Nanobody designs against a phosphate ABC transporter substrate-binding protein

Target, the phosphate ABC transporter substrate-binding protein from Alteromonadaceae: MFLIALVGVGVSVQAQESTPSNPDSLVVVVSTKNAIDTLDKKQLIDIFMGRFKSFPNGDFVTPIDYFAGSPQRKEFYELLVGKSERKINAYWSRLLFSGRATPPEKASSVPDIIQMMREDVNVLAYINASKVTKEMKIVYRFE

Starting nanobody, numbered sequentially rather than by an antibody scheme: QVQLQESGGGLVQPGGSLRLSCAASGTSSLIYNSGWYRQAPGKERELVASITSRGRINYAESVEGRFTISRDNVKNTLYLQMNSLKPEDTAMYYCRDANSGSWGQGTQVTVSS

The two are predicted to dock like this:
């Protein structure tokens, strides 16, 4: 009787509660139909910066970006690689000029991201936690 | 039932060309994320090329510049044009609909050395 109440408590729950209470925090998501359940920060950097074309399971990934100037894009790259949006734009300008990589696909809106995920199970996107739908699962939380 | 059927494989000399086709039937659809994989004897299956619903194309480094993926959404057919073939391209080639996870039966490509 006694341990049951405290087991649920404490340990796991406290760690979760202290970190992700902000509903506007950015999270990284895939479709619930995607076999990948988690990614680490290095994997995200390699994918979003164009170094890897694939998920760890070998499937090609479709990384999604917001248009330049969006608050989400600015925040995402600051969290991911500690770079301003201007430096990210310059990075991609150099890679596109050399032909060595393709930047993430641009989404026009949150509804567009949702539609892209329905069309392509390998979409990898970032979104505010408050916008996560039942068709998404979170593969990475910043922090 | 749901099938993906590859065709166009065969025996070819180094430097030659082949065009693979994959036809989808039933509820399978190649208009979403779809691609070509290959498996050489004794090796794991590897991704060769893919194309997304929005037309984003990716190639494995080993085939870039030599292979071209394309898709006809009306015919629900995926293609792989393979030019400048090398003995290392010898493998069973498979079509895949990534959204359903469906695989074709495969078509053999053999590049004689």
């Amino acid at each position: 009787m006694f341990l049951i109440a405290l087991v649920g408590v404490g340990v796991s729950v406290q760690a979760q509660e202290s970190t992700p209470s902000n509903p506007d925090s950015l999270v990284v998501v895939v479709s619930t139909k995607n076999a990948i359940d988690t990614l680490d920060k290095k994997q995200l950097i390699d994918i979003f910066m164009g170094r890897f074309k694939s998920f760890p399971n070998g499937d090609f990934v479709t990384p999604i970006d917001y248009f330049a100037g969006s608050p989400q894009r600015k925040e995402f790259y600051e969290l991911l690689v500690g770079k301003s949006e201007r430096k990210i734009n310059a990075y991609w300008s150099r890679l596109l000029f050399s032909g060595r990589a393709t930047p993430p696909e641009k989404a026009s809106s949150v509804p567009d991201i949702i539609q892209m995920m329905r069309e392509d199970v390998n979409v990898l996107a970032y979104i505010n936690a408050s916008k996560v739908t039942k068709e998404m699962k979170i593969v990475y939380r910043f922090e | 039932q749901v099938q993906l059927q590859e065709s166009g494989g065969g025996l070819v000399q180094p430097g030659g060309s082949l065009r693979l086709s994959c036809a989808a039937s039933g509820t399978s659809s190649l208009i979403y994320n779809s691609g070509w994989y290959r498996q050489a004897p004794g090796k794991e299956r590897e991704l060769v090329a893919s194309i997304t619903s929005r037309g984003r194309i990716n190639y494995a480094e080993s085939v870039e510049g030599r292979f071209t993926i394309s898709r006809d959404n009306v015919k629900n057919t995926l293609y792989l044009q393979m030019n400048s073939l090398k003995p290392e391209d010898t493998a069973m080639y498979y079509c895949r609909d990534a959204n359903s996870g469906s695989w074709g039966q495969g078509t053999q490509v053999t590049v004689s050395s």

All structures and binding effects here are computed, not measured.

Design 1. With S50T and R56K, both in CDR2, predicted binding falls far below that of the starting design. Ser50 rests against the target's Phe60, while Arg56 hydrogen-bonds to the backbone of target Thr102 and Pro103. The variant cannot be placed reliably, perhaps because lysine lacks arginine's broad array of hydrogen-bond donors. The starting nanobody remains the working design.

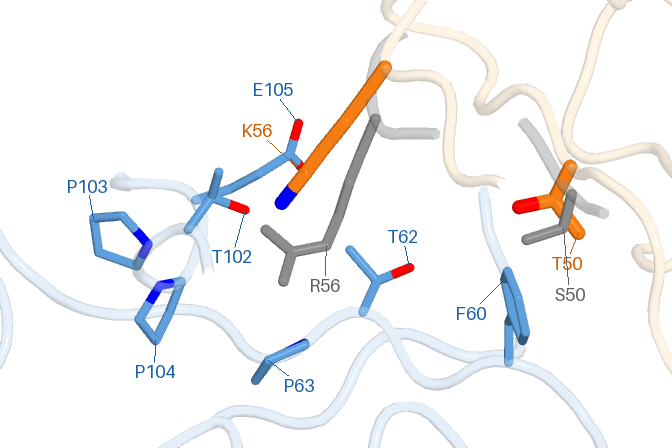
R56K and S50T near target Phe60, Thr102 and Pro103, with old side chains gray, new ones orange and target residues blue. The close-ups each come from a single predicted structure, whose polar contacts are dashed; the discussion ignores those that don't recur across predictions.

Design 2. The predicted outcome for R96Y and A98L, in CDR3, is a loss. Arg96 forms a salt bridge with target Asp59, which neutral tyrosine cannot reproduce, and Ala98 only grazes target Val121 and Asn122. The variant's position is uncertain, so either lost charge or added bulk could be responsible.

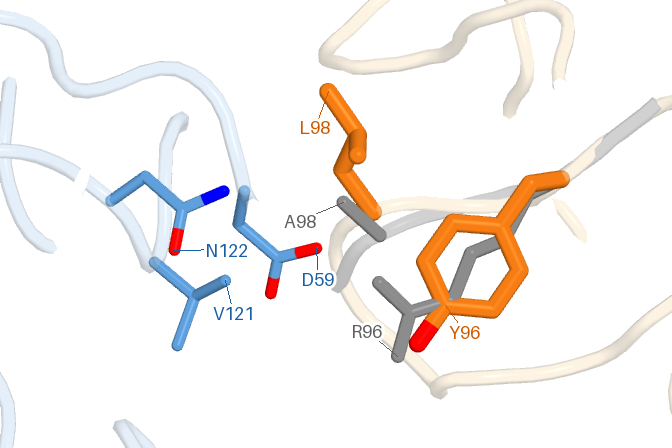
R96Y and A98L, laid onto the earlier pose, near target Asp59, Val121 and Asn122.

Design 3. The CDR2 pair S50M and R56V brings a large computed drop in target engagement. No dependable complex emerges. Valine's side chain cannot make Arg56's hydrogen bonds, and methionine may crowd target Phe60.

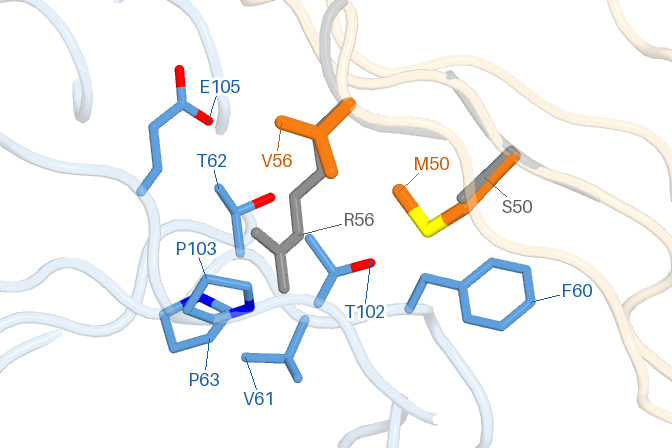
S50M and R56V, laid onto the earlier pose, near target Phe60, Thr102 and Pro103.

Design 4. Given N58V in CDR2 and N99L in CDR3, predicted affinity decreases. Asn58 lies against target Phe60, and Asn99 hydrogen-bonds to the backbone of target Glu119 and Val121. Leucine has a similar size but no polar tip, a plausible cost, although the variant yields no trustworthy structure to check.

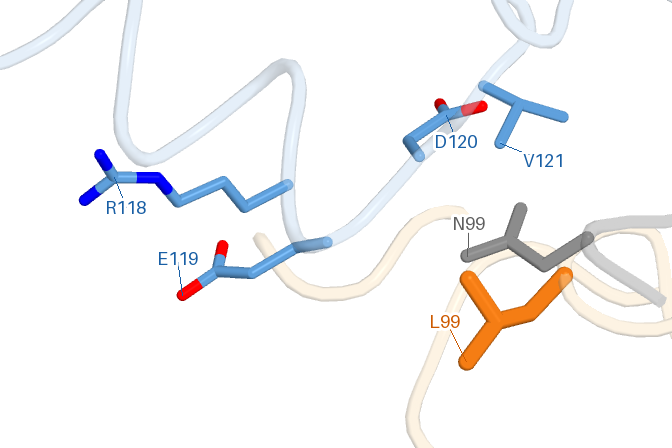
N99L beside target Glu119, Asp120 and Val121.

Design 5. Modeling suggests that Y32K in CDR1 and R54Y in CDR2 greatly loosen binding. Tyr32 leans on target Glu119. Arg54 lies along target Glu105 and Met116 and forms salt bridges with Asp112 and Glu119. The variant's placement is unresolved, but losing a positive charge among these acids seems costly.

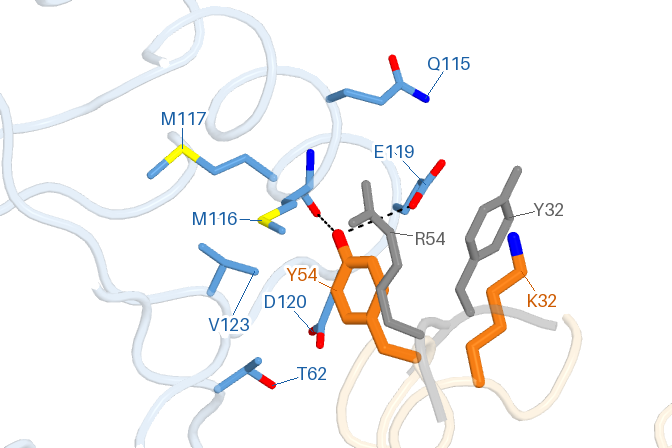
R54Y and Y32K near target Met116, Glu119 and Asp120.

Design 6. With S34A in CDR1 and T52S in CDR2, the predicted hold on the target tightens. Ser34 has no steady contact, whereas Ala34 brushes target Phe60. Thr52 only skims the target, but the smaller Ser52 hydrogen-bonds to its Glu105. Framework Tyr37 now meets target Phe60 and bonds to the backbone there and at Gly58, while binder Tyr32 and Ser53 lose contacts with Glu119, and Asn58 leaves Phe60. The binder seems to settle differently, though neither replacement can be credited alone. Both enter the working design.

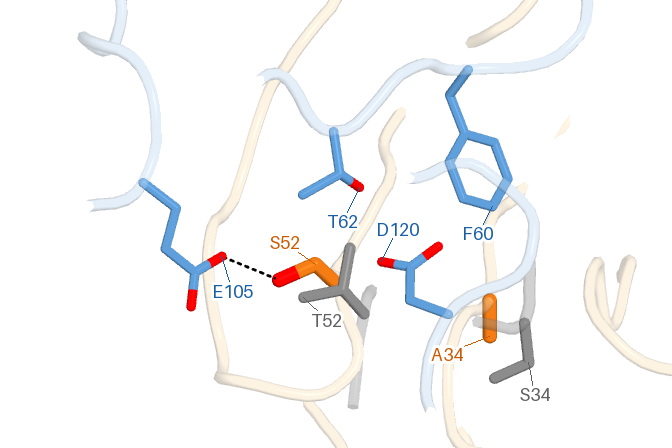
T52S and S34A near target Phe60, Thr62, Glu105 and Asp120.

Design 7. The R56Q and A98N variant looks like a large step backward in the prediction. Arg56 now lies along target Pro63, Thr102 and Glu105 while keeping its backbone bonds, and Ala98 touches target Phe60. The variant has no reliable placement. Glutamine may be too short, and asparagine may be too polar beside the ring.

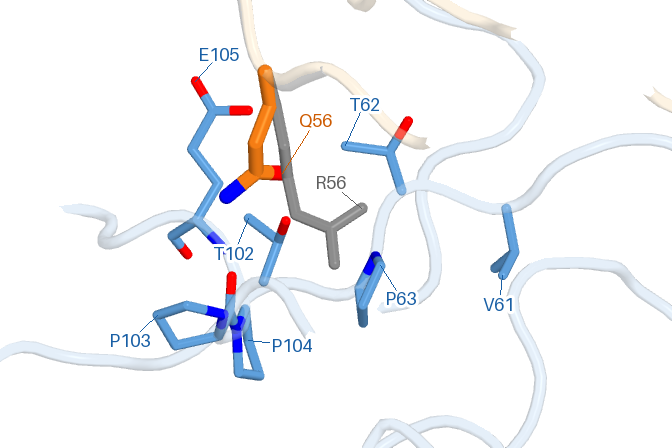
R56Q, laid onto the earlier pose, near target Pro63, Thr102, Pro103 and Glu105.

Design 8. Against the working design, the computed result for S52D and R56K is a heavy loss. The complex is again uncertain. Aspartate would put a negative charge where Ser52 bonds to target Glu105, and lysine may not preserve Arg56's grip on the target backbone.

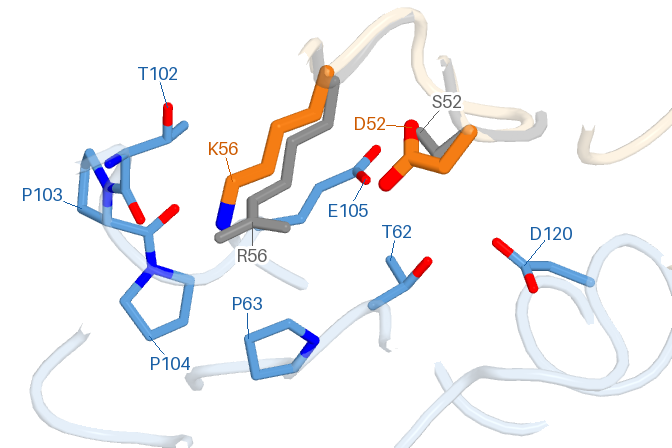
S52D and R56K, laid onto the earlier pose, near target Thr102, Pro103 and Glu105.

Design 9. The effect of N58E in CDR2 and G101Q in CDR3 is a predicted improvement. Like Asn58 before it, Glu58 rests against target Lys53, but it adds a complementary charge. Gly101 has no stable contact, and Gln101 just reaches target Lys33. Charge attraction may help, but the contacts change too little to settle the cause. Both replacements are carried forward.

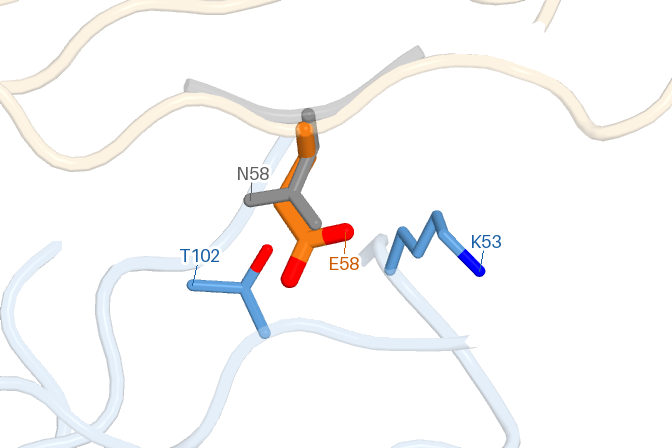
N58E beside target Lys53 and Thr102.

Design 10. After Y32F and G35N, both in CDR1, expected affinity drops sharply. Tyr32 is back against target Glu119 in the working design, and Phe32 keeps that contact. Asn35, like Gly35, grazes target Phe60. However, binder Asn33 and Tyr37 lose contacts with Phe60, and new bonds from Glu58 and Tyr59 to target Lys53 apparently do not compensate. Added bulk at position 35 may be the trouble, but it is not tested alone.

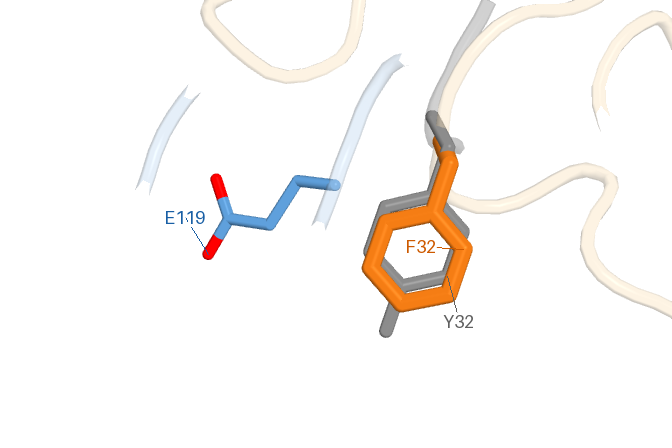
Y32F beside target Glu119.

Design 11. The modeled complex suggests that Y32K alone greatly tightens binding. Tyr32 touches target Glu119, yet Lys32 makes no steady contact. Elsewhere, binder Asn33 switches its hydrogen bond from target Asp120 to Asn122, Ser53's backbone bonds to Asp120, and Leu47 meets target Lys53. Binder Tyr37 loses a bond to Asp59, and Asn99 eases away from Val121. Removing the ring may let the loops settle, or the positive charge may suit this acidic patch from a distance. Lys32 joins the working design, and R54Y becomes the likelier cause of the loss in design 5.

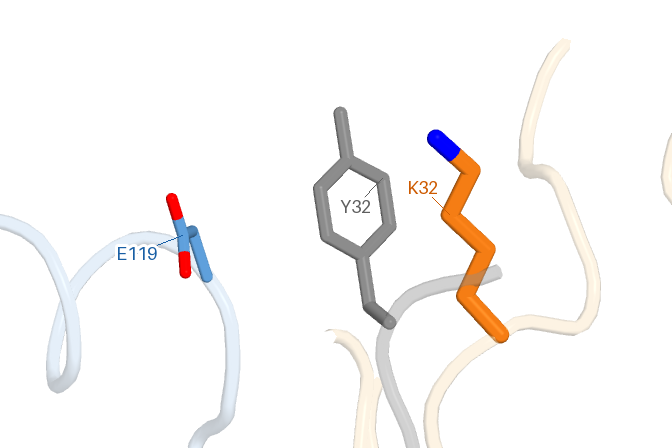
Y32K beside target Glu119.

Design 12. With A98V and N99L, the computed hold on the target loosens greatly. No convincing complex forms. Valine may crowd target Phe60 where Ala98 fits, and leucine again removes the amide that bonds to the backbone of target Glu119 and Val121.

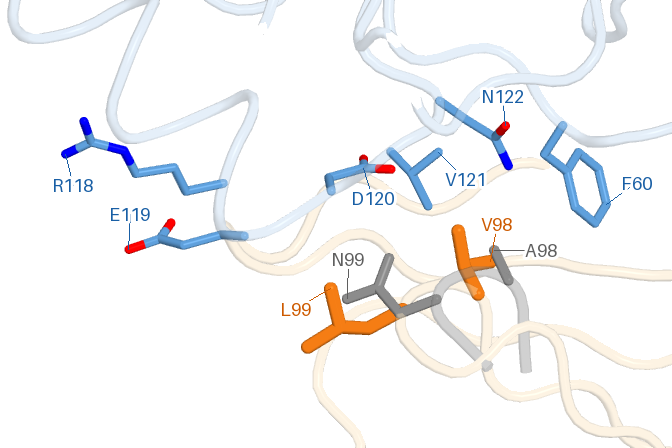
A98V and N99L near target Phe60, Glu119 and Val121.

Design 13. Judging by the prediction, S52N is a major setback. Asn52 keeps serine's hydrogen bond to target Glu105, but neighboring Ser53 loses its bonds to target Asp120, and binder Asn33 returns from Asn122 to Asp120. The larger side chain probably displaces its neighbors, so keeping a residue's own bond is not enough.

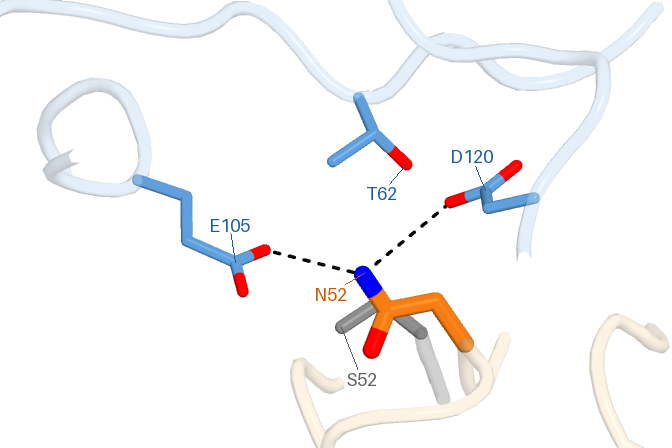
S52N near target Thr62, Glu105 and Asp120.

Design 14. The predicted outcome for S52A and R54K is a large loss. Ala52 touches target Thr62 but cannot hydrogen-bond to Glu105. Lys54 still lies along target Glu105 and Met116, yet lacks arginine's salt bridges to Asp112 and Glu119 despite having the same charge. Binder Glu58 also loses contacts with target Thr102, and Asn33 again leaves Asn122. Either replacement could contribute.

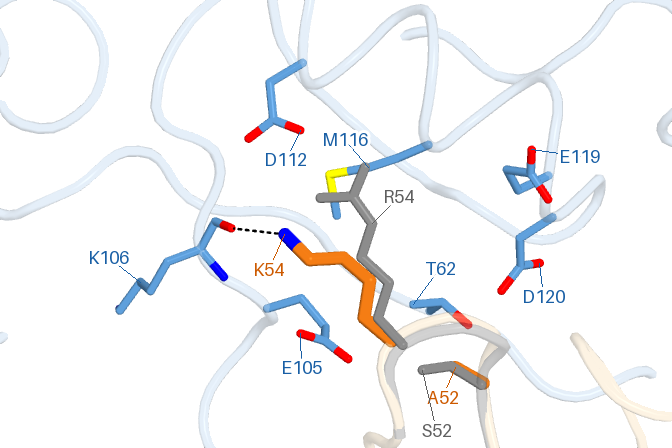
S52A and R54K near target Glu105, Asp112, Met116 and Glu119.

Design 15. Together, G35M and E58D sharply reduce modeled engagement of the target. In the working design, Glu58 touches target Lys53 and hydrogen-bonds to both the side chain and backbone of Thr102. Aspartate may fall short, while methionine adds bulk where Gly35 sits close to target Phe60. The variant's uncertain placement leaves both explanations open.

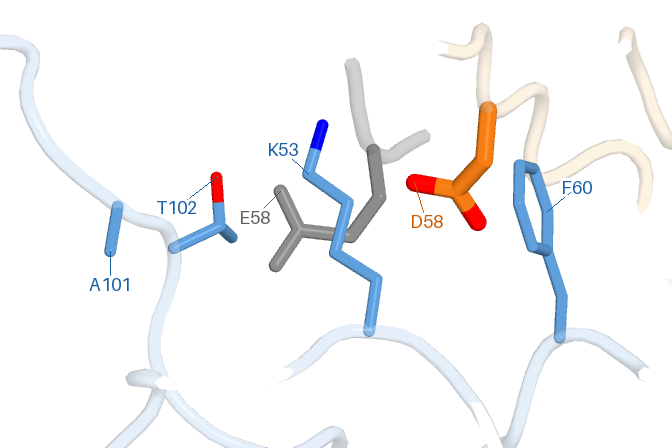
E58D near target Lys53, Phe60 and Thr102.

Design 16. With S50T alone, predicted affinity stays about the same, and the working design is retained. Threonine rests against target Phe60 just as serine does, so an extra methyl group seems tolerated. This points to R56K as the problem in design 1, although the surrounding sequence has since changed.

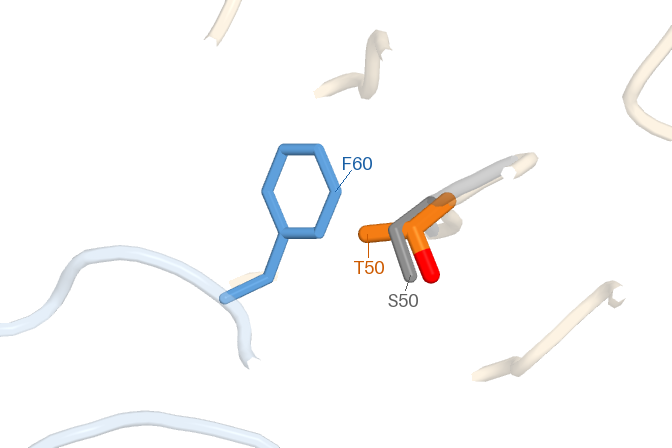
S50T beside target Phe60.

The best design overall is design 11, carrying Y32K, S34A, T52S, N58E and G101Q. It is predicted to bind far better than the starting nanobody, with a confidently modeled interface.

Final sequence: QVQLQESGGGLVQPGGSLRLSCAASGTSSLIKNAGWYRQAPGKERELVASISSRGRIEYAESVEGRFTISRDNVKNTLYLQMNSLKPEDTAMYYCRDANSQSWGQGTQVTVSS

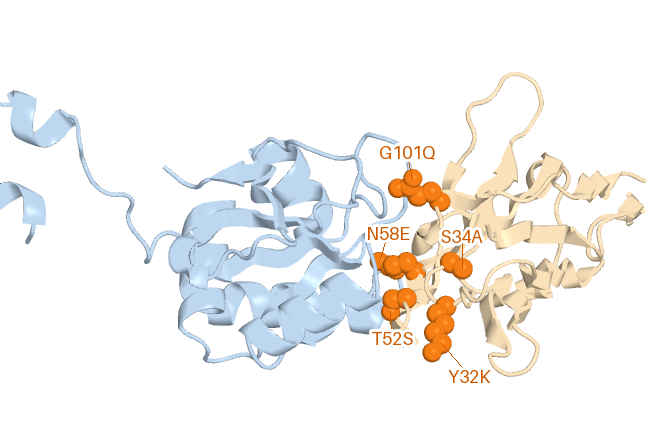
The whole final complex, with the target pale blue, the binder pale orange and side chains that differ from the start as orange spheres.

The predictions favor a binder that surrounds target Phe60 with Asn33, Tyr37, Leu47, Ala98 and a serine or threonine at position 50. For the target's acidic surface, they favor Arg54 reaching Asp112 and Glu119, Arg96 pairing with Asp59, and small serines at 52 and 53 bonding to Glu105 and Asp120. Lysine is preferred to tyrosine at 32, even without a steady contact. Exposed target backbone calls for polar partners: Arg56 and Glu58 around Thr102, Tyr37 at Gly58 and Phe60, and Asn99 at Glu119 and Val121.

The predictions argue against asparagine at 52. With less certainty, since these replacements come in pairs, they also argue against replacing the interface arginines, even with lysine at 54 or 56, shortening Glu58, making position 99 hydrophobic, or adding bulk at 35 or 98.